Sequence changes in a minibinder against SapC

The target is SapC from Burkholderiales.

Target sequence: MRLRTGTLIPGTETPVGTGLNAPVRATIRVESALHLAIVKRLPREKVLAECFCAMLFRGWGLPTPEPIIIHEHGSLIFGSLDTGYPNLAQRLGFSEELPIEHKKQLELAGSHIVCSWDDAPKATAVDEAIANADRNLGNVLWDGTDHAYIDHDRTLGLIAQQYNLLAEMAKIVGKAREIEQGAVAAALSLDSTLPSRFDVPDGVDFSQFVHYTQQRLSGLGVRLLNRFPKPDDLLTDLEPAP

Starting binder sequence: SSDEKIREFFEALGEMMEEQGIDPDDMTLIFIVAKAVFDLDEEDMDRVREIADENDSFDDKLDGILEYGLEKRRQ

All structures and binding effects described here are computed, and none has been measured in an experiment.

The first variant changes the binder by A12I and I32V, and predicted affinity decreases sharply. In the starting design, which remains the parent, Ala12 on helix 1 only grazes target His112, while Ile32 on helix 2 rests against target Gln105 and Leu106. The variant cannot be placed on the target with confidence. Extra bulk at position 12 or a shorter side chain at 32 could be responsible.

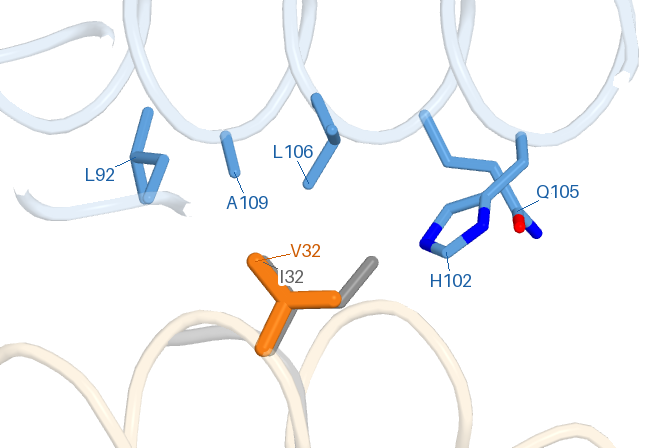
I32V laid onto the parent's pose, with the old side chain in gray, the new one in orange and target residues, including Gln105 and Leu106, in blue. The close-ups each come from a single predicted structure, whose polar contacts are dashed; the text goes by what most predictions agree on, which may be fewer bonds.

With M27F and K61R, computed binding goes up. Neither binder position, 27 on helix 2 or 61 on helix 4, holds a consistent contact with the target before or after, so the contacts do not explain the gain. Both changes pass into the new parent.

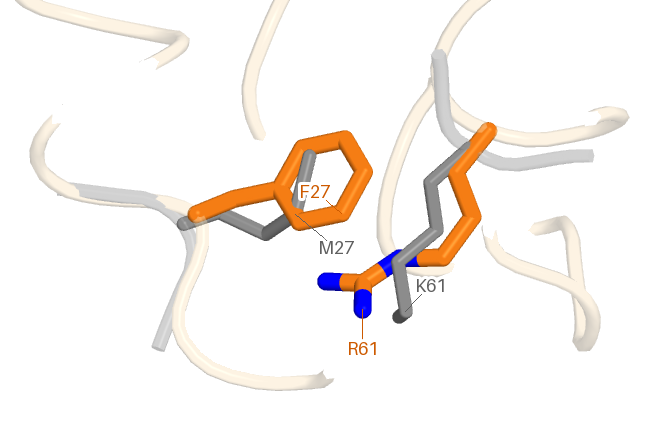
M27F and K61R, with no target residue near enough to be drawn.

Next come Q20R and V37Y, and predicted binding is improved. On binder helix 1, Arg20 keeps the hydrogen bond that glutamine makes to the backbone of target Ile172 and also lies against target Leu108. On helix 2, Tyr37 retains valine's packing with target Trp142 and adds a backbone hydrogen bond to target Arg91. The long arginine stem and the aromatic ring may each cover more nonpolar surface, though their shares cannot be separated. This variant becomes the parent.

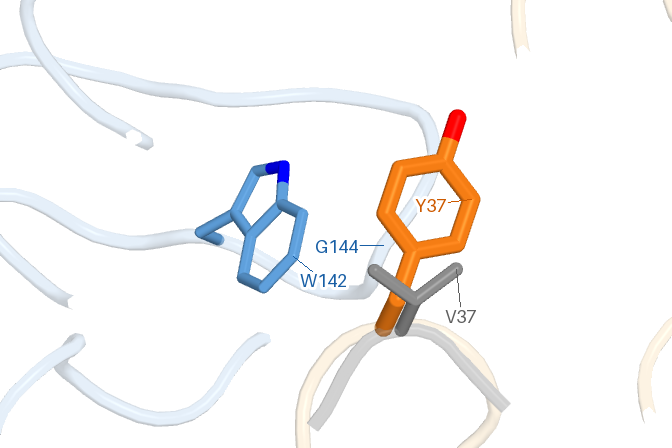
V37Y beside target Trp142 and Gly144.

Combining M16V with D39F reduces predicted binding, and the parent is kept. Met16 on binder helix 1 spans target Leu108, His112 and Val173, whereas the short, branched valine reaches only Leu108. In a binder loop, Phe39 still lies against target Arg91 but cannot form the salt bridge that aspartate makes. Either loss could contribute.

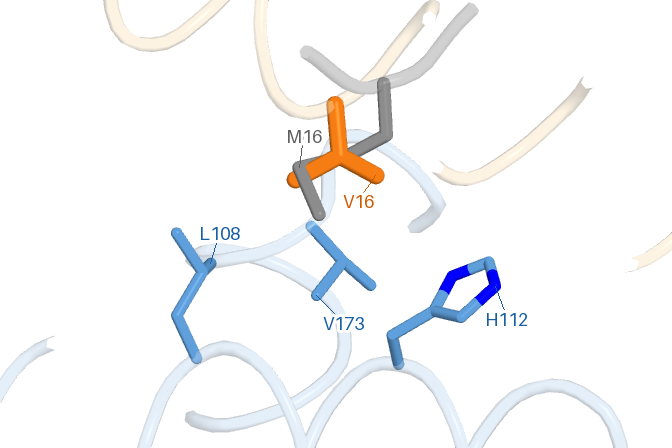
M16V with target Leu108, His112 and Val173.

When I22Q and L29W are made together, computed binding goes down steeply, and neither is retained. Binder loop residue 22 trades a glancing contact with target Leu108 for a hydrogen bond to target Gln105. Leu29 on helix 2 sits against target Leu108 and Ala109, but tryptophan only brushes Gln105. Binder residues 32, 33 and 37 also lose contacts while helix 1 gains some, suggesting that the large ring does not fit and shifts the binder.

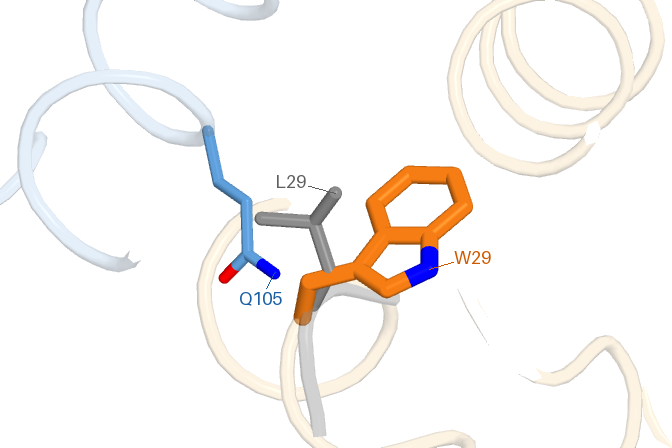
L29W near target Gln105, with the parent laid onto the variant's pose.

F9L with D39N leaves predicted binding about unchanged, so the parent stays. Phe9 on binder helix 1 covers target His112, Ile113 and Ser116, while leucine keeps only the backbone hydrogen bond to His112. Binder Asn39 stays against target Arg91 without the salt bridge. New contacts elsewhere, including a salt bridge from binder Lys5 to target Asp118, may offset these losses.

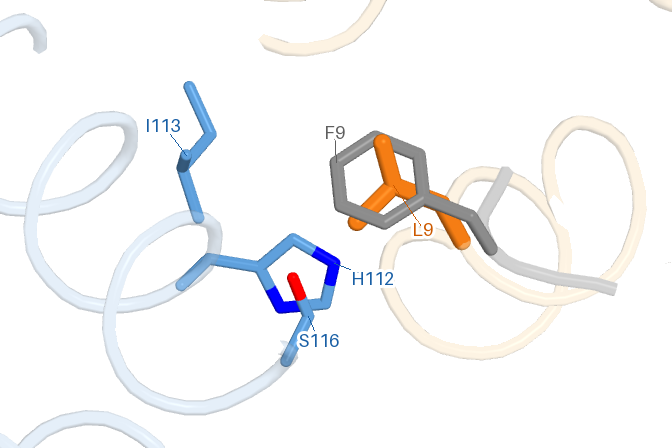
F9L with target His112, Ile113 and Ser116.

The single change I32K causes a large decrease in predicted affinity and is dropped. The parent's isoleucine meets target Gln105 and Leu106, and with lysine no reliable binding arrangement emerges. A likely reason is the cost of partly burying a charge where a hydrocarbon side chain meets a leucine.

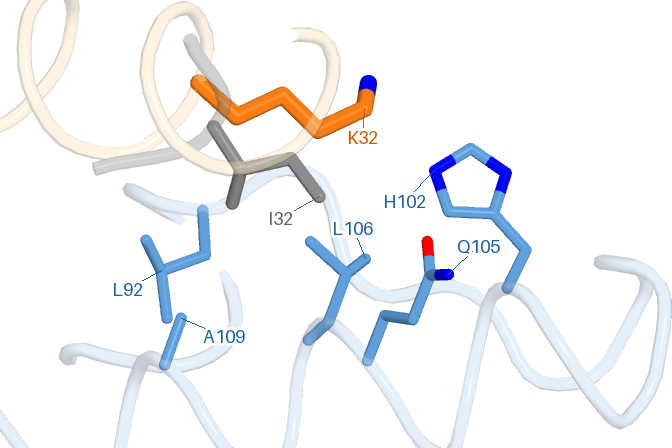
I32K among target Leu92, His102, Gln105, Leu106 and Ala109.

For L13M and D39S, computed binding goes down, and the parent is retained. On binder helix 1, Met13 leans on target His112 just as leucine does. Binder Ser39 replaces aspartate's packing and salt bridge at target Arg91 with a hydrogen bond. That exchange may matter, as may the greater flexibility of methionine, but this pair does not distinguish them.

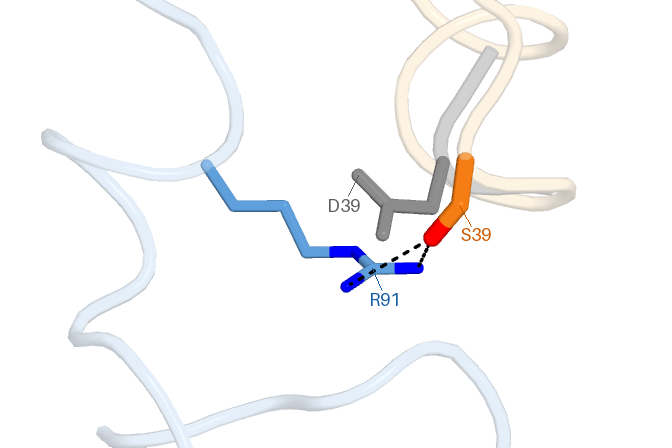
D39S next to target Arg91.

The next variant carries F9M and R20E, and its predicted binding is greatly reduced. In the parent, Phe9 covers target His112, Ile113 and Ser116, and Arg20 meets target Leu108 and the backbone of Ile172. The variant's position on the target is too uncertain to assign new contacts. Losing the flat ring, reversing the charge, or both may loosen helix 1, and neither change is kept.

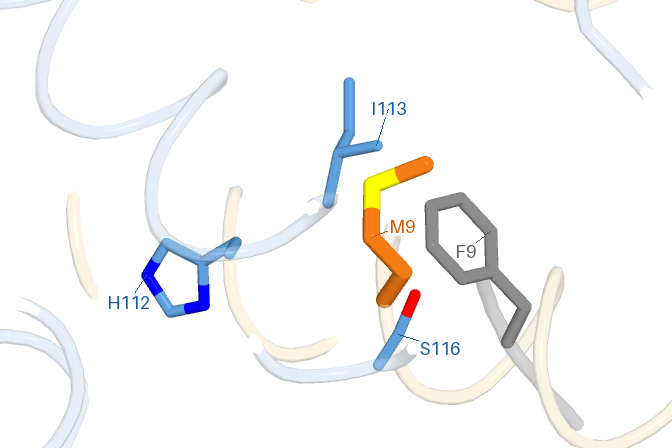
F9M with target His112, Ile113 and Ser116.

With D39G alone, predicted affinity increases. The binder loop gives up both its packing and its salt bridge with target Arg91, which glycine hardly reaches, so the contacts do not account for the gain. Glycine may let the loop adopt a more favorable backbone shape. The salt bridge appears dispensable in the model, which casts some suspicion on M16V and L13M in the earlier pairs. Gly39 is carried into the new parent.

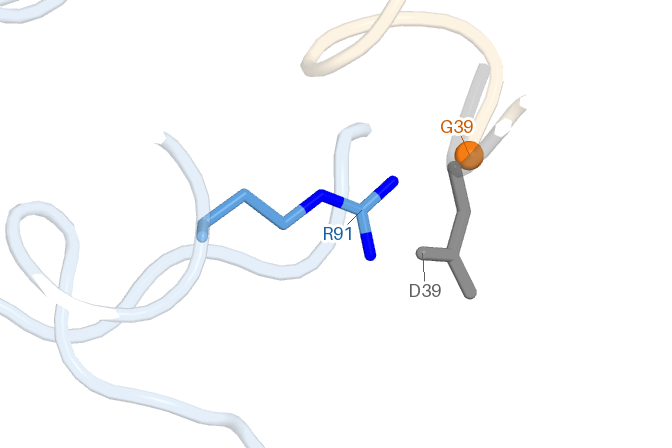
D39G next to target Arg91.

M16H on its own sends computed binding far down, and the parent keeps methionine. Binder His16 still meets target His112 and Val173 and adds a hydrogen bond to the Val173 backbone, but it loses target Leu108. Binder Arg20 also leaves Leu108, and binder Phe9 loses its backbone hydrogen bond to His112. A new polar bond seems a poor trade for a flexible, nonpolar chain that reaches all three target residues.

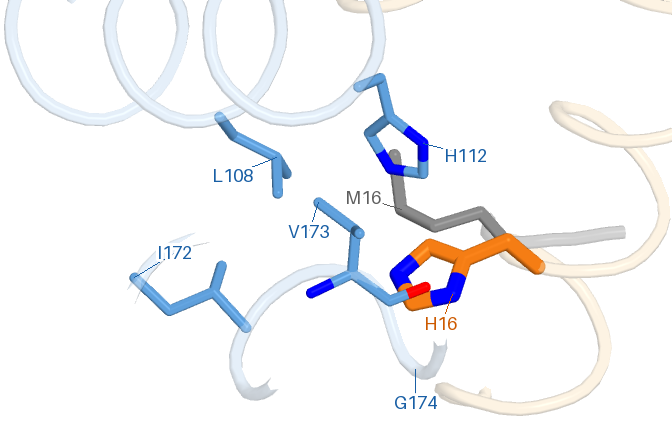
M16H among target Leu108, His112, Ile172, Val173 and Gly174.

After A36V and R73L, predicted affinity decreases markedly, and both are discarded. On binder helix 2, Val36 keeps alanine's backbone hydrogen bond to target Arg91 and adds packing with target Arg91, Leu92 and Trp142. On helix 4, Leu73 cannot make arginine's hydrogen bond to target Thr145. Binder Met16 also loses target His112, and binder Tyr37 its bond to Arg91. The added bulk may nudge the binder out of place, or the missing bond to Thr145 may be the larger cost.

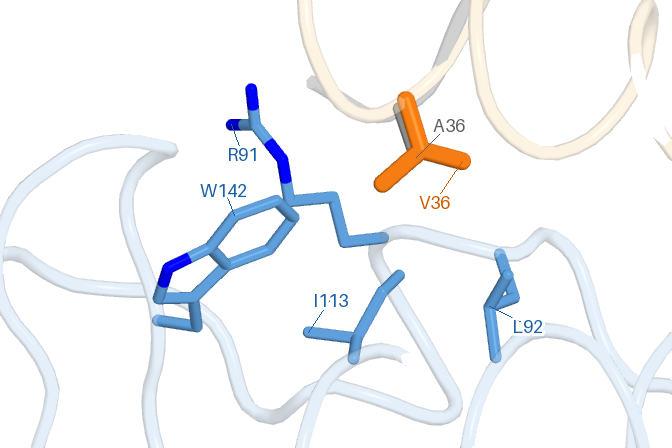
A36V with target Arg91, Leu92, Ile113 and Trp142.

Under L13P, predicted binding is reduced, so the parent stands. Proline rests on target His112 as leucine does, and binder Ile32 and Val33 gain contacts, but binder Arg73 loses its hydrogen bond to target Thr145. Proline lacks the backbone hydrogen that a helix normally uses, so it may distort helix 1 and shift the interface.

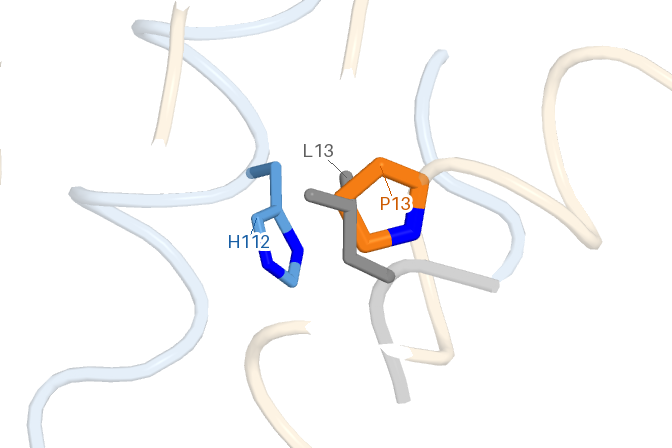
L13P beside target His112.

Pairing L29F with F38L brings a large drop in computed binding, and neither goes forward. The parent's Leu29 fits against target Leu108 and Ala109, while its Phe38, also on helix 2, only skims target Arg91. No dependable placement is found for the variant. Together with the tryptophan variant, this suggests that position 29 has little room for a ring, though both came with a second change.

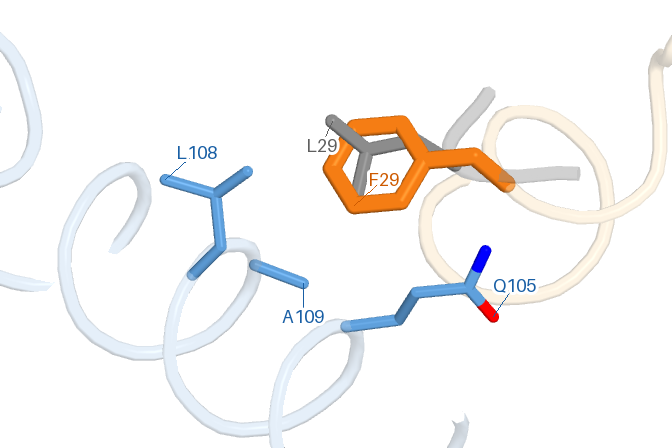
L29F with target Gln105, Leu108 and Ala109.

F9L is now made alone, and predicted affinity decreases steeply. Binder Leu9 keeps its packing and backbone hydrogen bond at target His112 but no longer reaches target Ile113 or Ser116. Binder Met16 loses His112, and new contacts on helix 2 do not make up the difference. The broad ring probably supplies coverage that leucine cannot. The earlier neutral result came with Asn39 and a different set of new contacts, so the cost appears to depend on context. Phe9 stays.

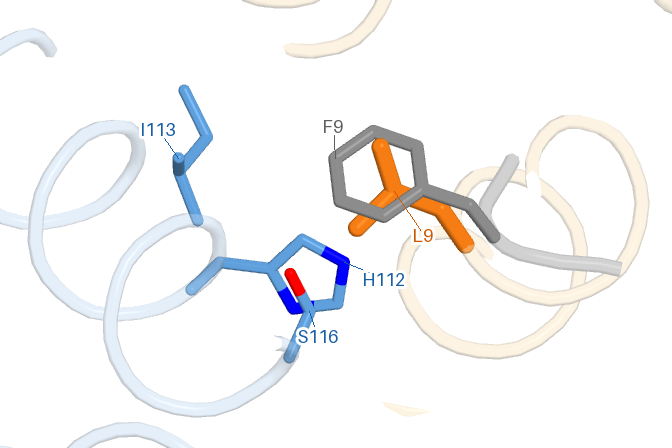
F9L beside target His112, Ile113 and Ser116.

With A36L and Y37H, predicted binding is strongly reduced, and the parent is kept. Binder Leu36 presses against target Arg91 and Leu92 but loses alanine's backbone hydrogen bond to Arg91. Binder His37 stays on target Trp142 and exchanges its own bond to Arg91 for one to the backbone of target Gly144. A larger residue at 36 may hold the helix away from its usual position, although the smaller, more polar ring at 37 could also matter.

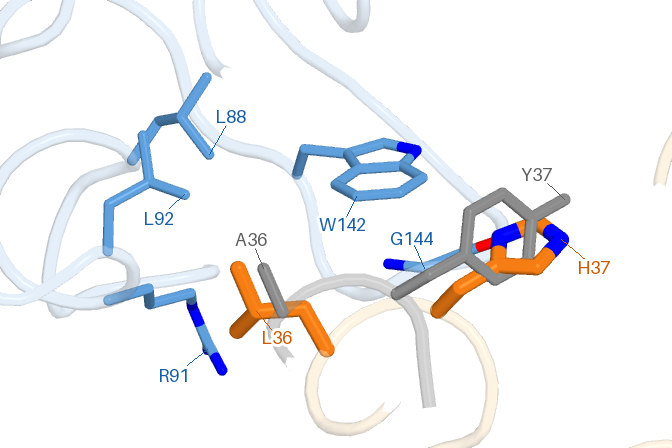
A36L and Y37H among target Leu88, Arg91, Leu92, Trp142 and Gly144.

For F9Y and I32T, computed binding goes down by a wide margin, and both are dropped. Binder Tyr9 covers the same three target residues as phenylalanine but lacks the backbone hydrogen bond to His112, which binder Met16 also stops touching. Binder Thr32 gives up isoleucine's packing with target Leu106 and only grazes Leu92, Leu106 and Ala109. A small polar residue probably suits this nonpolar patch poorly, but the tyrosine hydroxyl may share the blame.

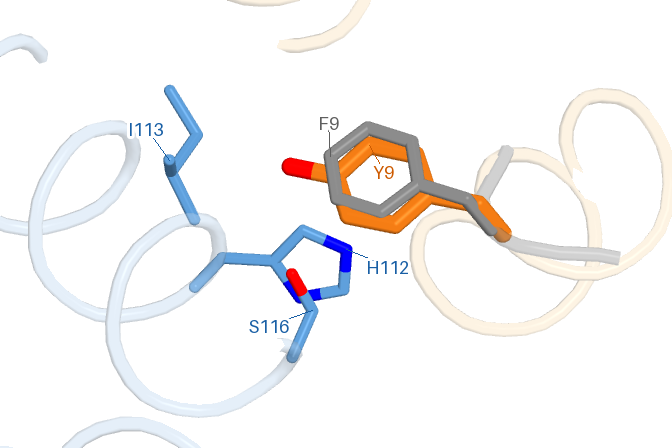
F9Y with target His112, Ile113 and Ser116.

K5D together with M16S greatly decreases predicted affinity, and the parent remains. Binder position 5 on helix 1 has no lasting target contact as either lysine or aspartate. Binder Ser16 touches and hydrogen bonds to target His112 but misses target Leu108 and Val173, and binder Phe9 and Tyr37 lose their backbone hydrogen bonds to the target. As with valine and histidine, incomplete coverage of the methionine site is a plausible cause.

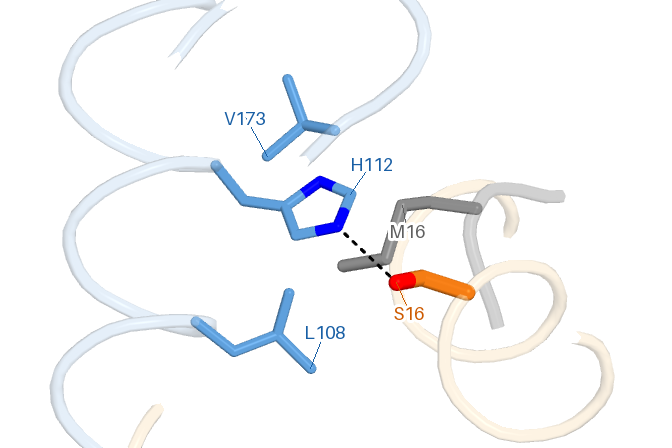
M16S with target Leu108, His112 and Val173.

The best design overall is the last parent, which carries Q20R, M27F, V37Y, D39G and K61R. Its predicted binding is greatly improved over the starting design, and its interface is modelled with confidence.

Final binder sequence: SSDEKIREFFEALGEMMEERGIDPDDFTLIFIVAKAYFGLDEEDMDRVREIADENDSFDDRLDGILEYGLEKRRQ

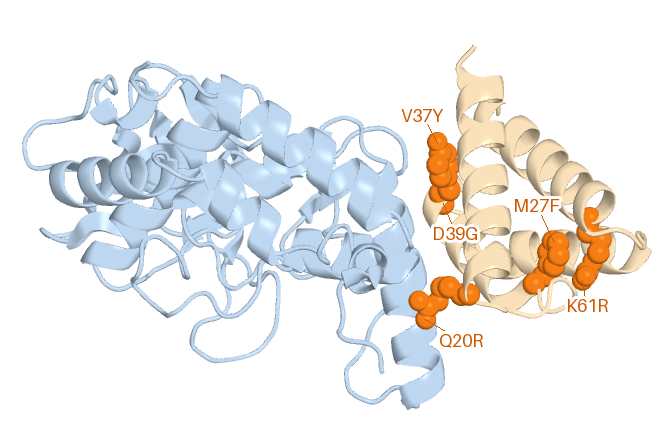
The whole final complex, with the target in pale blue, the binder in pale orange and the side chains that differ from the start as orange spheres.

The predictions favor a binder that lays closely fitted nonpolar side chains from two helices along target residues 105 to 116. On binder helix 1, that means phenylalanine at 9 over target His112, Ile113 and Ser116, leucine at 13, and methionine at 16 across target Leu108, His112 and Val173. On binder helix 2, Leu29, Ile32 and Val33 cover target Leu106, Leu108 and Ala109, and a small alanine at 36 bonds through its backbone to target Arg91. Binder Arg20, reaching the target Ile172 backbone, and binder Tyr37, on target Trp142, are favored as a pair, while binder Arg73 holds target Thr145. Gly39 and the Phe27 and Arg61 pair help the binder with little or no direct contact.

The predictions disfavor lysine at 32, histidine at 16, proline at 13 and, in the final background, leucine at 9. Less certainly, since the changes came in pairs, they also argue against shorter side chains at 16 and 32, aromatic rings at 29 and extra bulk at 36.